# Side-chain swaps in a nanobody directed at MinC

The site on the probable septum site-determining protein MinC from Peptostreptococcaceae posed a mixed chemical problem. Its strands and loops placed hydrophobic side chains among serines and charged residues, so a binder had to cover nonpolar surface without stranding polar groups away from water. All structures and outcomes described here were computed, and none was tested by experiment.

Target sequence: MSADNETVELKSHNSNFILNIFTDDYKKAIDNIKQKFEKDSLLKDINVINSINAEYLGITDIQMIKDFLKKELNIDYKEKKIIKKNTKEPKKEILKEKIPKVVKADILEDDNYKTKIIKSPLRSGASVSYDGNILVIGDVNAGAELIASGSIIVLGVLRGFANAGAKGDKNAMVIANKIVATQLRIAEFIAIPPKDDKKSYSGVQMALIKEKEIEIQQIN

Starting nanobody (VHH): EVQLLESGGGEVQPGGSLRLSCAASGFTLDGIVMSWYRQAPGKQREWVSVIMSLDFIKYAESVKGRFTISRDNAKNTLYLQMSSLRAEDTAVYYCAKNDDGIFIKSDDFVGYWGQGTLVTVKP

In silico complex, binder last:
Amino acid sequence: MSADNETVELKSHNSNFILNIFTDDYKKAIDNIKQKFEKDSLLKDINVINSINAEYLGITDIQMIKDFLKKELNIDYKEKKIIKKNTKEPKKEILKEKIPKVVKADILEDDNYKTKIIKSPLRSGASVSYDGNILVIGDVNAGAELIASGSIIVLGVLRGFANAGAKGDKNAMVIANKIVATQLRIAEFIAIPPKDDKKSYSGVQMALIKEKEIEIQQIN
Amino acid sequence: EVQLLESGGGEVQPGGSLRLSCAASGFTLDGIVMSWYRQAPGKQREWVSVIMSLDFIKYAESVKGRFTISRDNAKNTLYLQMSSLRAEDTAVYYCAKNDDGIFIKSDDFVGYWGQGTLVTVKP
């Protein structure tokens, strides 16, 4: 019983159901999901999963798990916005790596922006404003500020204030290895990202406007 | 060659107004991080205001609501409109241009200074 719980975990947080998967073996994950939902009668009332975290599984495996949940357990996957409030979208953008067929890409063309490249971390008290994109190679510490008419890309942890699309460009994005900014702005929209509880998110986070709100997506 | 020339200083009574100008040459002012600093006698230079790209503007707390920074790109000139002047505003005022387009209140990124213009607020 306890070994099965360590492989797959279902949590509830702010009315969201989060499925955590700790194995690199897709078949083991499926078996443990099925077993967990069959053994616990309280879980049989759950028909929506809002997030799947599977650090050791690939994007294709995660999609197959979502398909399994729907087909075998009648559980929908629906990303749900969380406090000021950004949820992940469906996986279409995630499926590109292993699929040989043309998948419709979500393309942002950025022909009108120059990019300011900052090859160092930004310390507290630093402010950068640029009519274009800003790329920072390093962390952006709390108390630092970035203001761009285009997108903001941080190769590191974004802890400071970030204002992309400052002239009203709703297509602008904020991208970082981890977004724990004191405040995000994209065009006229404002969000405060969730507190970092040291949950391991490998890869890249992307903040964008979706349906009149800022949404933060985990990429990879 | 980058040059910054301040003007508009002088003597004024408490509650009065002055407009400082900083004529820039050797670069186009538009989109450049430009600042005003001041130094009172016997004191360290302190930041007053900054205008950044996209006209993002910041003021020192001591001058908020009384001072207004602006620029005229056609004249390549930076301005500081000062109103409700107080004795503690007495200082030499400096126009500053940042090298890297990064603003920090300590003048770490100031690449060029003007020679300054004296503002005296009579007690």

Residues were numbered sequentially along each chain, not by an antibody scheme. Each variant was made from, and compared with, the best design up to that point, called the working design.

## 1. Ser53→Ala

Owing to Ser53→Ala in CDR2, the complex was predicted to strengthen. Alanine gave up a hydrogen bond to the backbone of target Asp131, but kept the backbone hydrogen bond to Ser129 and the packing against Ser129 and Tyr130. Binder Phe103 also settled against target Ser127, although these contacts did not clearly explain the gain. The swap was carried forward.

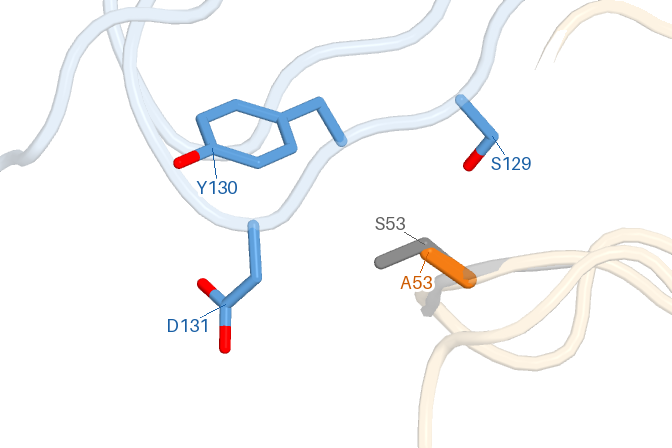
Ser53→Ala beside target Ser129, Tyr130 and Asp131, with the old side chain gray, the new one orange and target residues blue. Throughout, dashed lines are the polar contacts of just the one model drawn; the text goes by what most predictions agree on, which may be fewer bonds.

## 2. Gly101→Glu

With Gly101→Glu swapped into CDR3, the nanobody was expected to bind much like the working design. Glycine had only grazed target Ser127 and Val128, whereas glutamate lay against Lys116 and formed a salt bridge with it. Binder Phe103 lost its packing against target Ser127, perhaps offsetting the benefit. The swap was not kept.

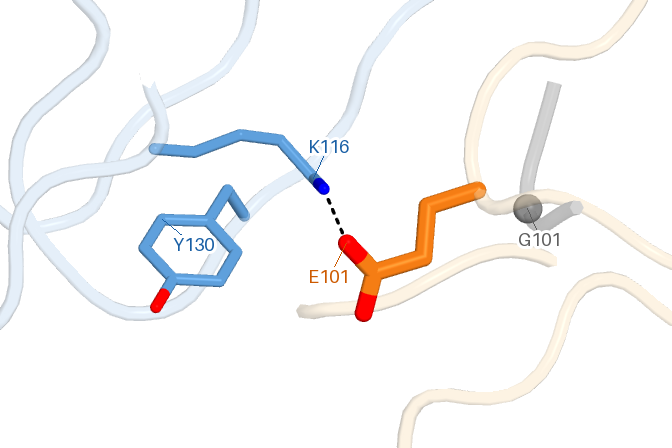
Gly101→Glu near target Lys116 and Tyr130, with the old binder laid onto the new pose.

## 3. Phe56→Lys and Phe103→Tyr

When Phe56→Lys in CDR2 and Phe103→Tyr in CDR3 were introduced, predicted affinity fell sharply, and no reliable pose emerged. Binder Phe56 had rested on target Glu145 and Ile147, while binder Phe103 had paired its backbone with target Ser127. Lysine may have covered Ile147 poorly, but the two effects could not be separated. Both swaps were dropped.

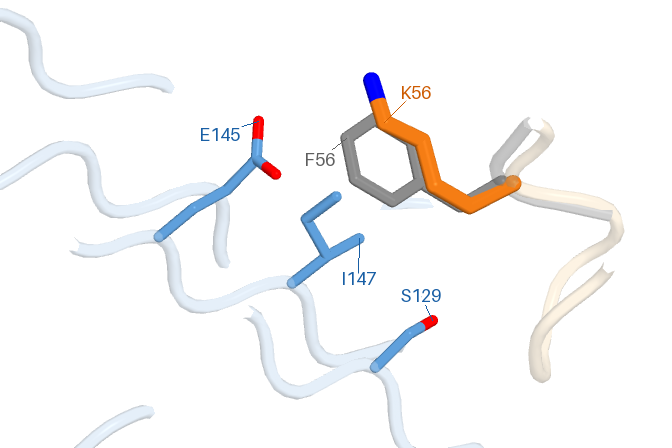
Phe56→Lys with target Ser129, Glu145 and Ile147.

## 4. Met52→Gln

Owing to Met52→Gln in CDR2, the modelled complex weakened. Methionine had lain across target Ser127 and Ser129. Glutamine kept the Ser129 contact and hydrogen-bonded to Ser127, but binder Leu54 lost contact with target Ile147. The new bond probably did not repay the lost packing and the cost of taking an amide out of water. Methionine stayed.

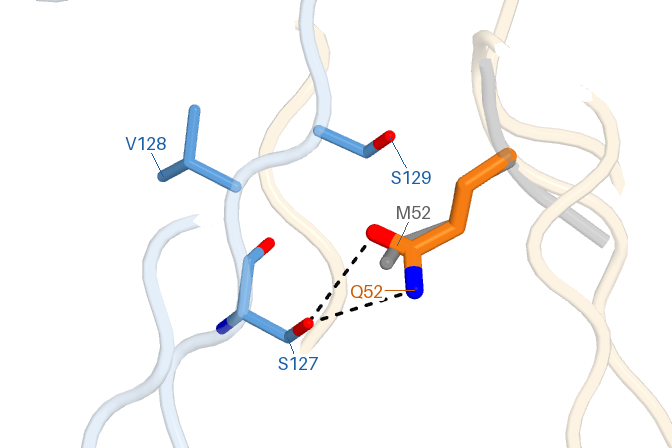
Met52→Gln with target Ser127, Val128 and Ser129.

## 5. Met52→Thr and Ile102→Asn

Swapping in Met52→Thr in CDR2 and Ile102→Asn in CDR3 gave a far weaker predicted binder that could not be placed with confidence. The methionine had contacted target Ser127 and Ser129, and the isoleucine Ala126 and Val128. Both replacements were more polar and plausibly removed nonpolar cover from this stretch. Neither was retained.

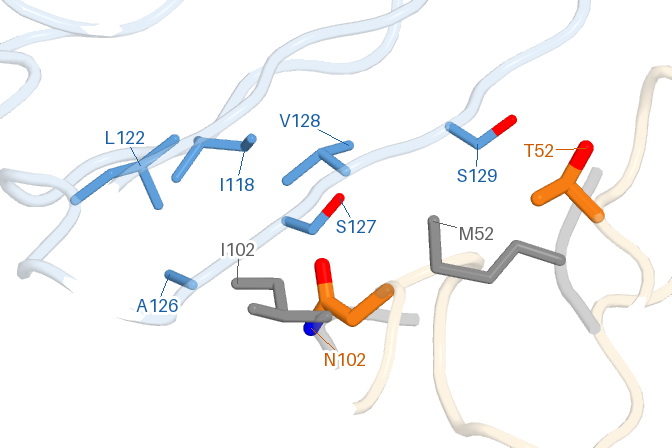
Met52→Thr and Ile102→Asn with target Leu122 and Ala126 through Ser129.

## 6. Phe56→Met

When Phe56→Met was put into CDR2, computed affinity stayed about level. Methionine exchanged the ring's contact with target Glu145 for one with Ser129 and still covered Ile147. This suggested that nonpolar contact with Ile147 mattered more than aromaticity itself. The working design was unchanged.

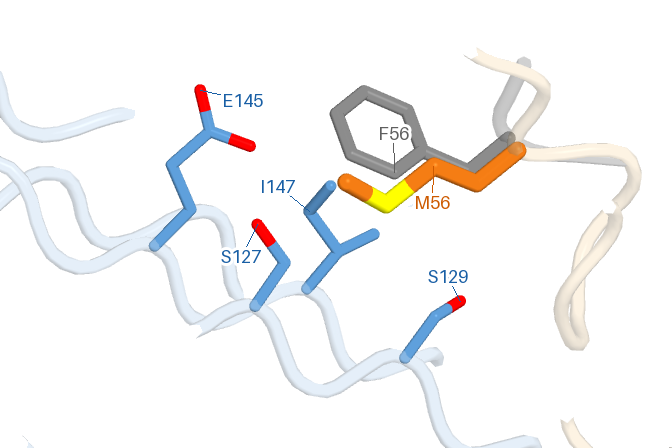
Phe56→Met with target Ser127, Ser129, Glu145 and Ile147.

## 7. Lys58→Tyr

As a result of Lys58→Tyr in CDR2, the predicted complex weakened greatly and had no dependable geometry. Lysine had formed a salt bridge with target Glu145. A bulky, neutral tyrosine could not supply that charge pairing, which likely accounted for the loss. Lysine was retained.

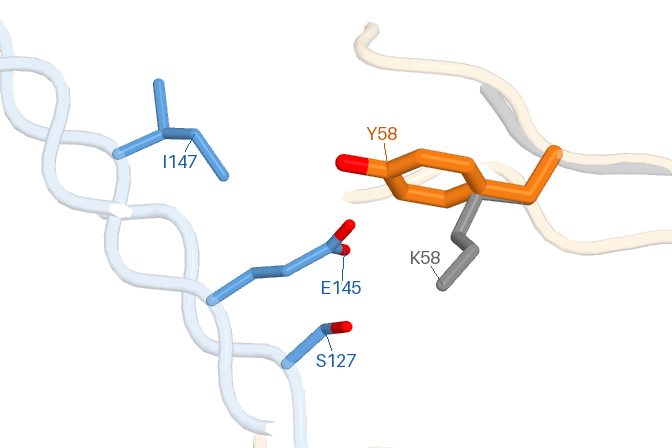
Lys58→Tyr laid onto the earlier design's pose, near target Ser127, Glu145 and Ile147.

## 8. Phe109→Trp

Swapping in Phe109→Trp in CDR3 left predicted binding about the same. Phenylalanine had only brushed target Arg123, and tryptophan made no consistent contact with MinC. The position appeared peripheral, and the swap was not adopted.

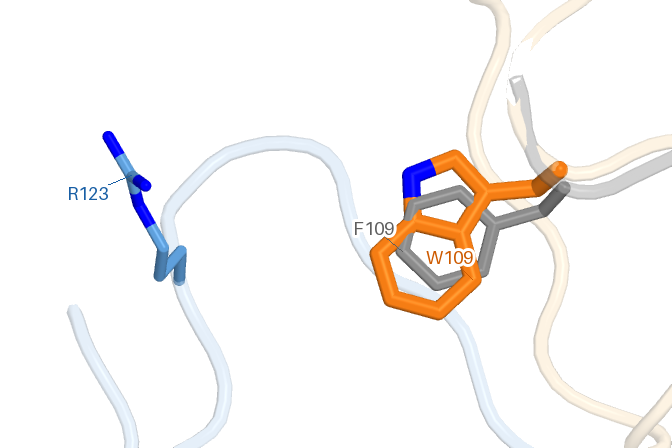
Phe109→Trp with target Arg123.

## 9. Phe56→Met and Ile102→Asn

When Phe56→Met and Ile102→Asn entered the binder together, predicted affinity dropped steeply and the pose became uncertain. Because Phe56→Met alone had been tolerated, asparagine was the likely cause, although a joint effect remained possible. Its polar amide presumably suited target Ala126 and Val128 less well than the hydrocarbon of isoleucine. The pair was discarded.

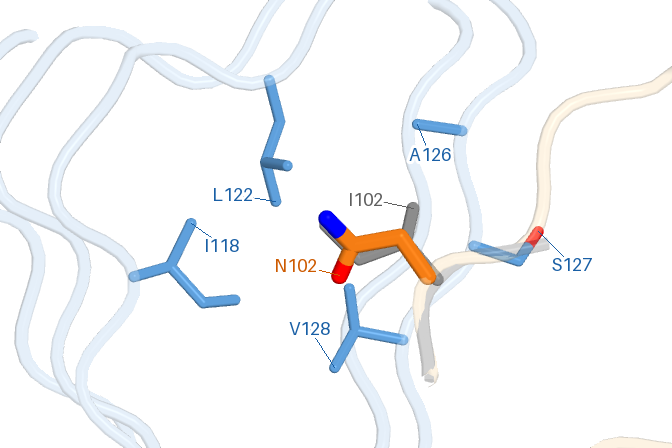
Ile102→Asn laid onto the earlier design's pose, near target Leu122, Ala126 and Val128.

## 10. Leu54→His

Owing to Leu54→His in CDR2, the modelled complex became much weaker, with no trustworthy binding mode. Leucine had nestled among target Tyr130, Asp131, Ile147, Ala148, Ser149 and Lys167. A flat, polar imidazole probably matched neither the shape of this niche nor its nonpolar parts. Leucine stayed.

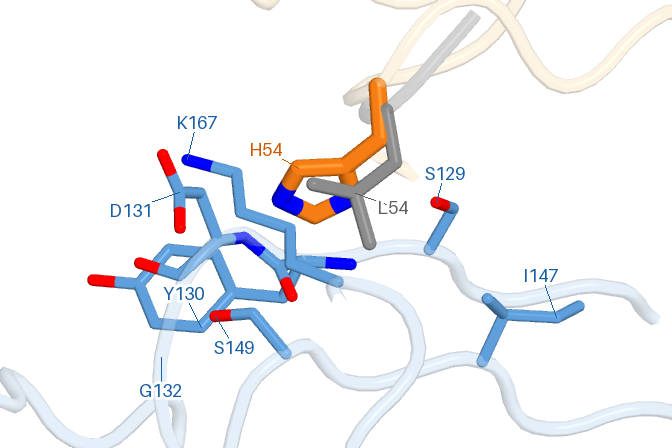
Leu54→His laid onto the earlier design's pose, among target Tyr130, Asp131, Ile147, Ser149 and Lys167.

## 11. Phe56→Tyr and Gly101→Val

With Phe56→Tyr and Gly101→Val swapped in, the nanobody ended up a stronger predicted binder. Tyrosine preserved the ring's packing against target Glu145 and Ile147 and added a hydrogen bond to Glu145. Valine reached target Lys116, where glycine had no side chain to offer. Binder Lys58 gained a hydrogen bond to target Ser127, while binder Phe103 stopped packing against that serine. Either swap could have driven the gain, and both were carried forward.

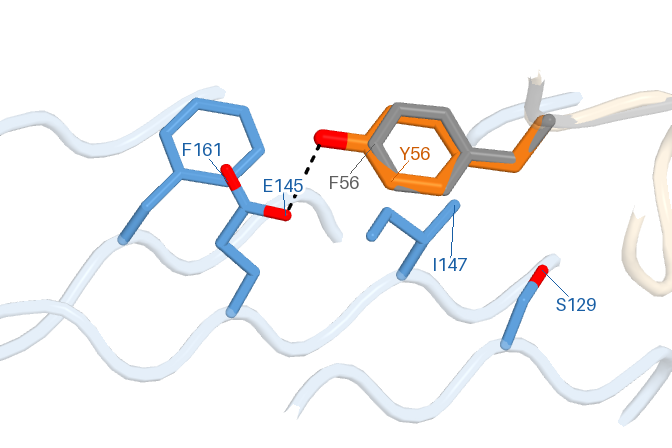
Phe56→Tyr with target Ser129, Glu145, Ile147 and Phe161.

## 12. Ile102→Tyr and Ile104→Phe

When Ile102→Tyr and Ile104→Phe were put into CDR3, computed affinity rose. Both isoleucines had touched target Ala126, and both rings still did. Tyrosine traded target Val128 for Leu122, and phenylalanine extended to Arg123 and Gly125. Binder Val101 also gained a backbone-to-backbone hydrogen bond with target Ser129. The larger side chains may together have covered the target loop better and seated CDR3 along the adjoining strand. Both joined the working design.

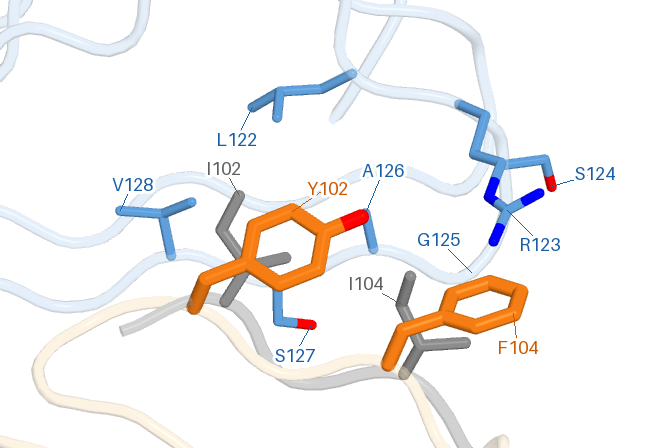
Ile102→Tyr and Ile104→Phe with target Leu122 through Val128.

## 13. Tyr56→Arg and Tyr102→Leu

Owing to Tyr56→Arg and Tyr102→Leu, the complex was predicted to weaken severely, and no credible arrangement was found. Binder Tyr56 had engaged target Glu145 and Ile147, and binder Tyr102 had covered target Leu122 and Ala126. The result echoed variant 3, hinting that positive charge at position 56 was unfavorable despite the nearby glutamate, but neither variant isolated that change. Both tyrosines stayed.

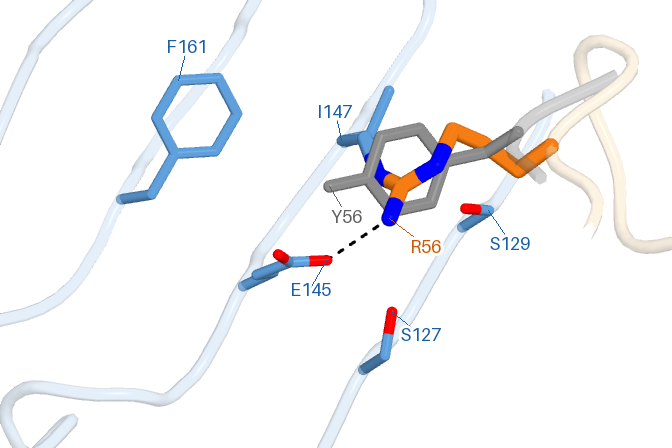
Tyr56→Arg with target Ser127, Ser129, Glu145, Ile147 and Phe161.

## 14. Phe103→Met

Swapping in Phe103→Met produced a far weaker predicted binder. Methionine lay against target Gly125 and Ala126, and the backbone pairing with target Ser127 passed from binder position 103 to Tyr102. Binder Val101 lost its packing against target Lys116 and its backbone bond to Ser129, and binder Lys58 lost its bond to target Ser127. A new salt bridge from binder Asp100 to target Lys116 did not compensate. CDR3 appeared to have slipped by one residue, suggesting that phenylalanine helped hold it in register. The swap was rejected.

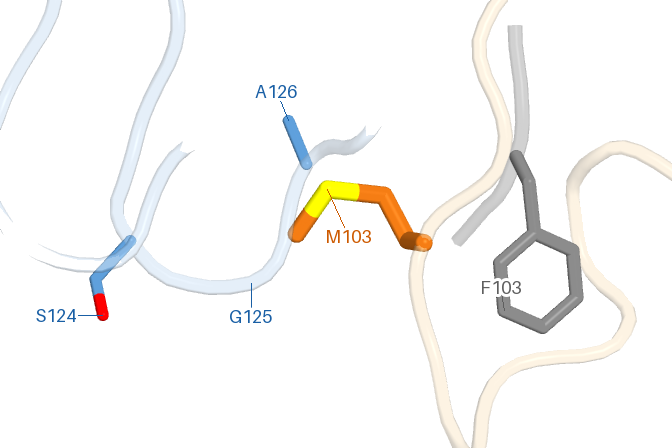
Phe103→Met near target Ser124, Gly125 and Ala126, with the old binder laid onto the new pose.

## 15. Met52→Gln and Lys58→Ile

When Met52→Gln and Lys58→Ile were placed in CDR2, expected affinity fell a long way. Methionine had spanned target Ser127, Val128 and Ser129, whereas glutamine met only Ser129. Isoleucine scarcely reached target Glu145, forfeiting lysine's salt bridge there and its hydrogen bond to Ser127. Binder Val101 lost its backbone bond to target Ser129, although binder Asp100 gained a salt bridge with target Lys116. Given variants 4 and 7, both swaps probably contributed, and neither was kept.

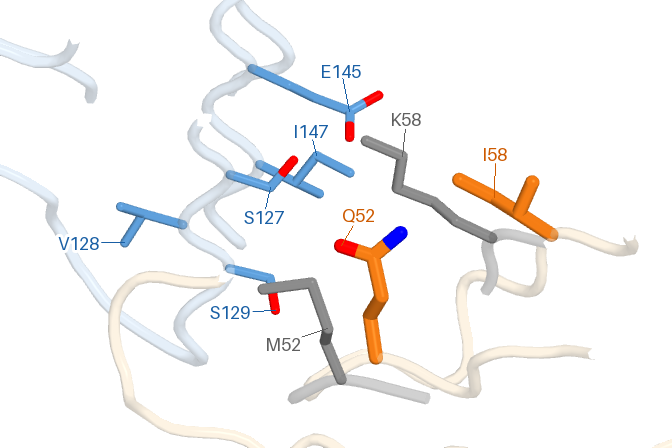
Met52→Gln and Lys58→Ile with target Ser127, Val128, Ser129, Glu145 and Ile147.

## Final design and target preferences

Variant 12 was the best overall, carrying Ser53→Ala, Phe56→Tyr, Gly101→Val, Ile102→Tyr and Ile104→Phe. It was predicted to bind far better than the starting nanobody, with moderate confidence in the modelled interface.

Final sequence: EVQLLESGGGEVQPGGSLRLSCAASGFTLDGIVMSWYRQAPGKQREWVSVIMALDYIKYAESVKGRFTISRDNAKNTLYLQMSSLRAEDTAVYYCAKNDDVYFFKSDDFVGYWGQGTLVTVKP

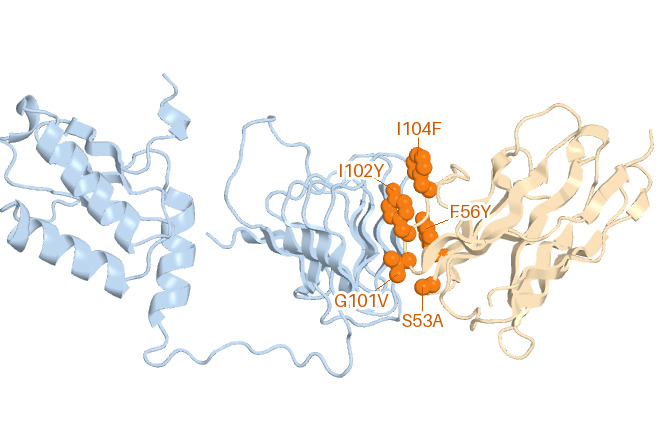
The final complex, with MinC pale blue, the nanobody pale orange and side chains that differ from the start as orange spheres.

In CDR3, the predictions favored backbone pairing of binder Val101 and Phe103 with target Ser129 and Ser127, respectively, together with aromatic side chains at 102 and 104 over the target loop from Leu122 to Ala126. In CDR2, they favored methionine at 52 along the target strand, a small alanine at 53 and an aliphatic leucine at 54 beside target Tyr130 and Ile147. Position 56 suited an uncharged side chain covering target Ile147, with tyrosine also bonding to Glu145, while position 58 suited a lysine paired with that glutamate.

The predictions argued against glutamine at 52, histidine at 54, loss of the positive charge at 58 and methionine at 103. On the less direct evidence of paired swaps, they also disfavored a small polar residue at 102 and, more tentatively, a positive charge at 56.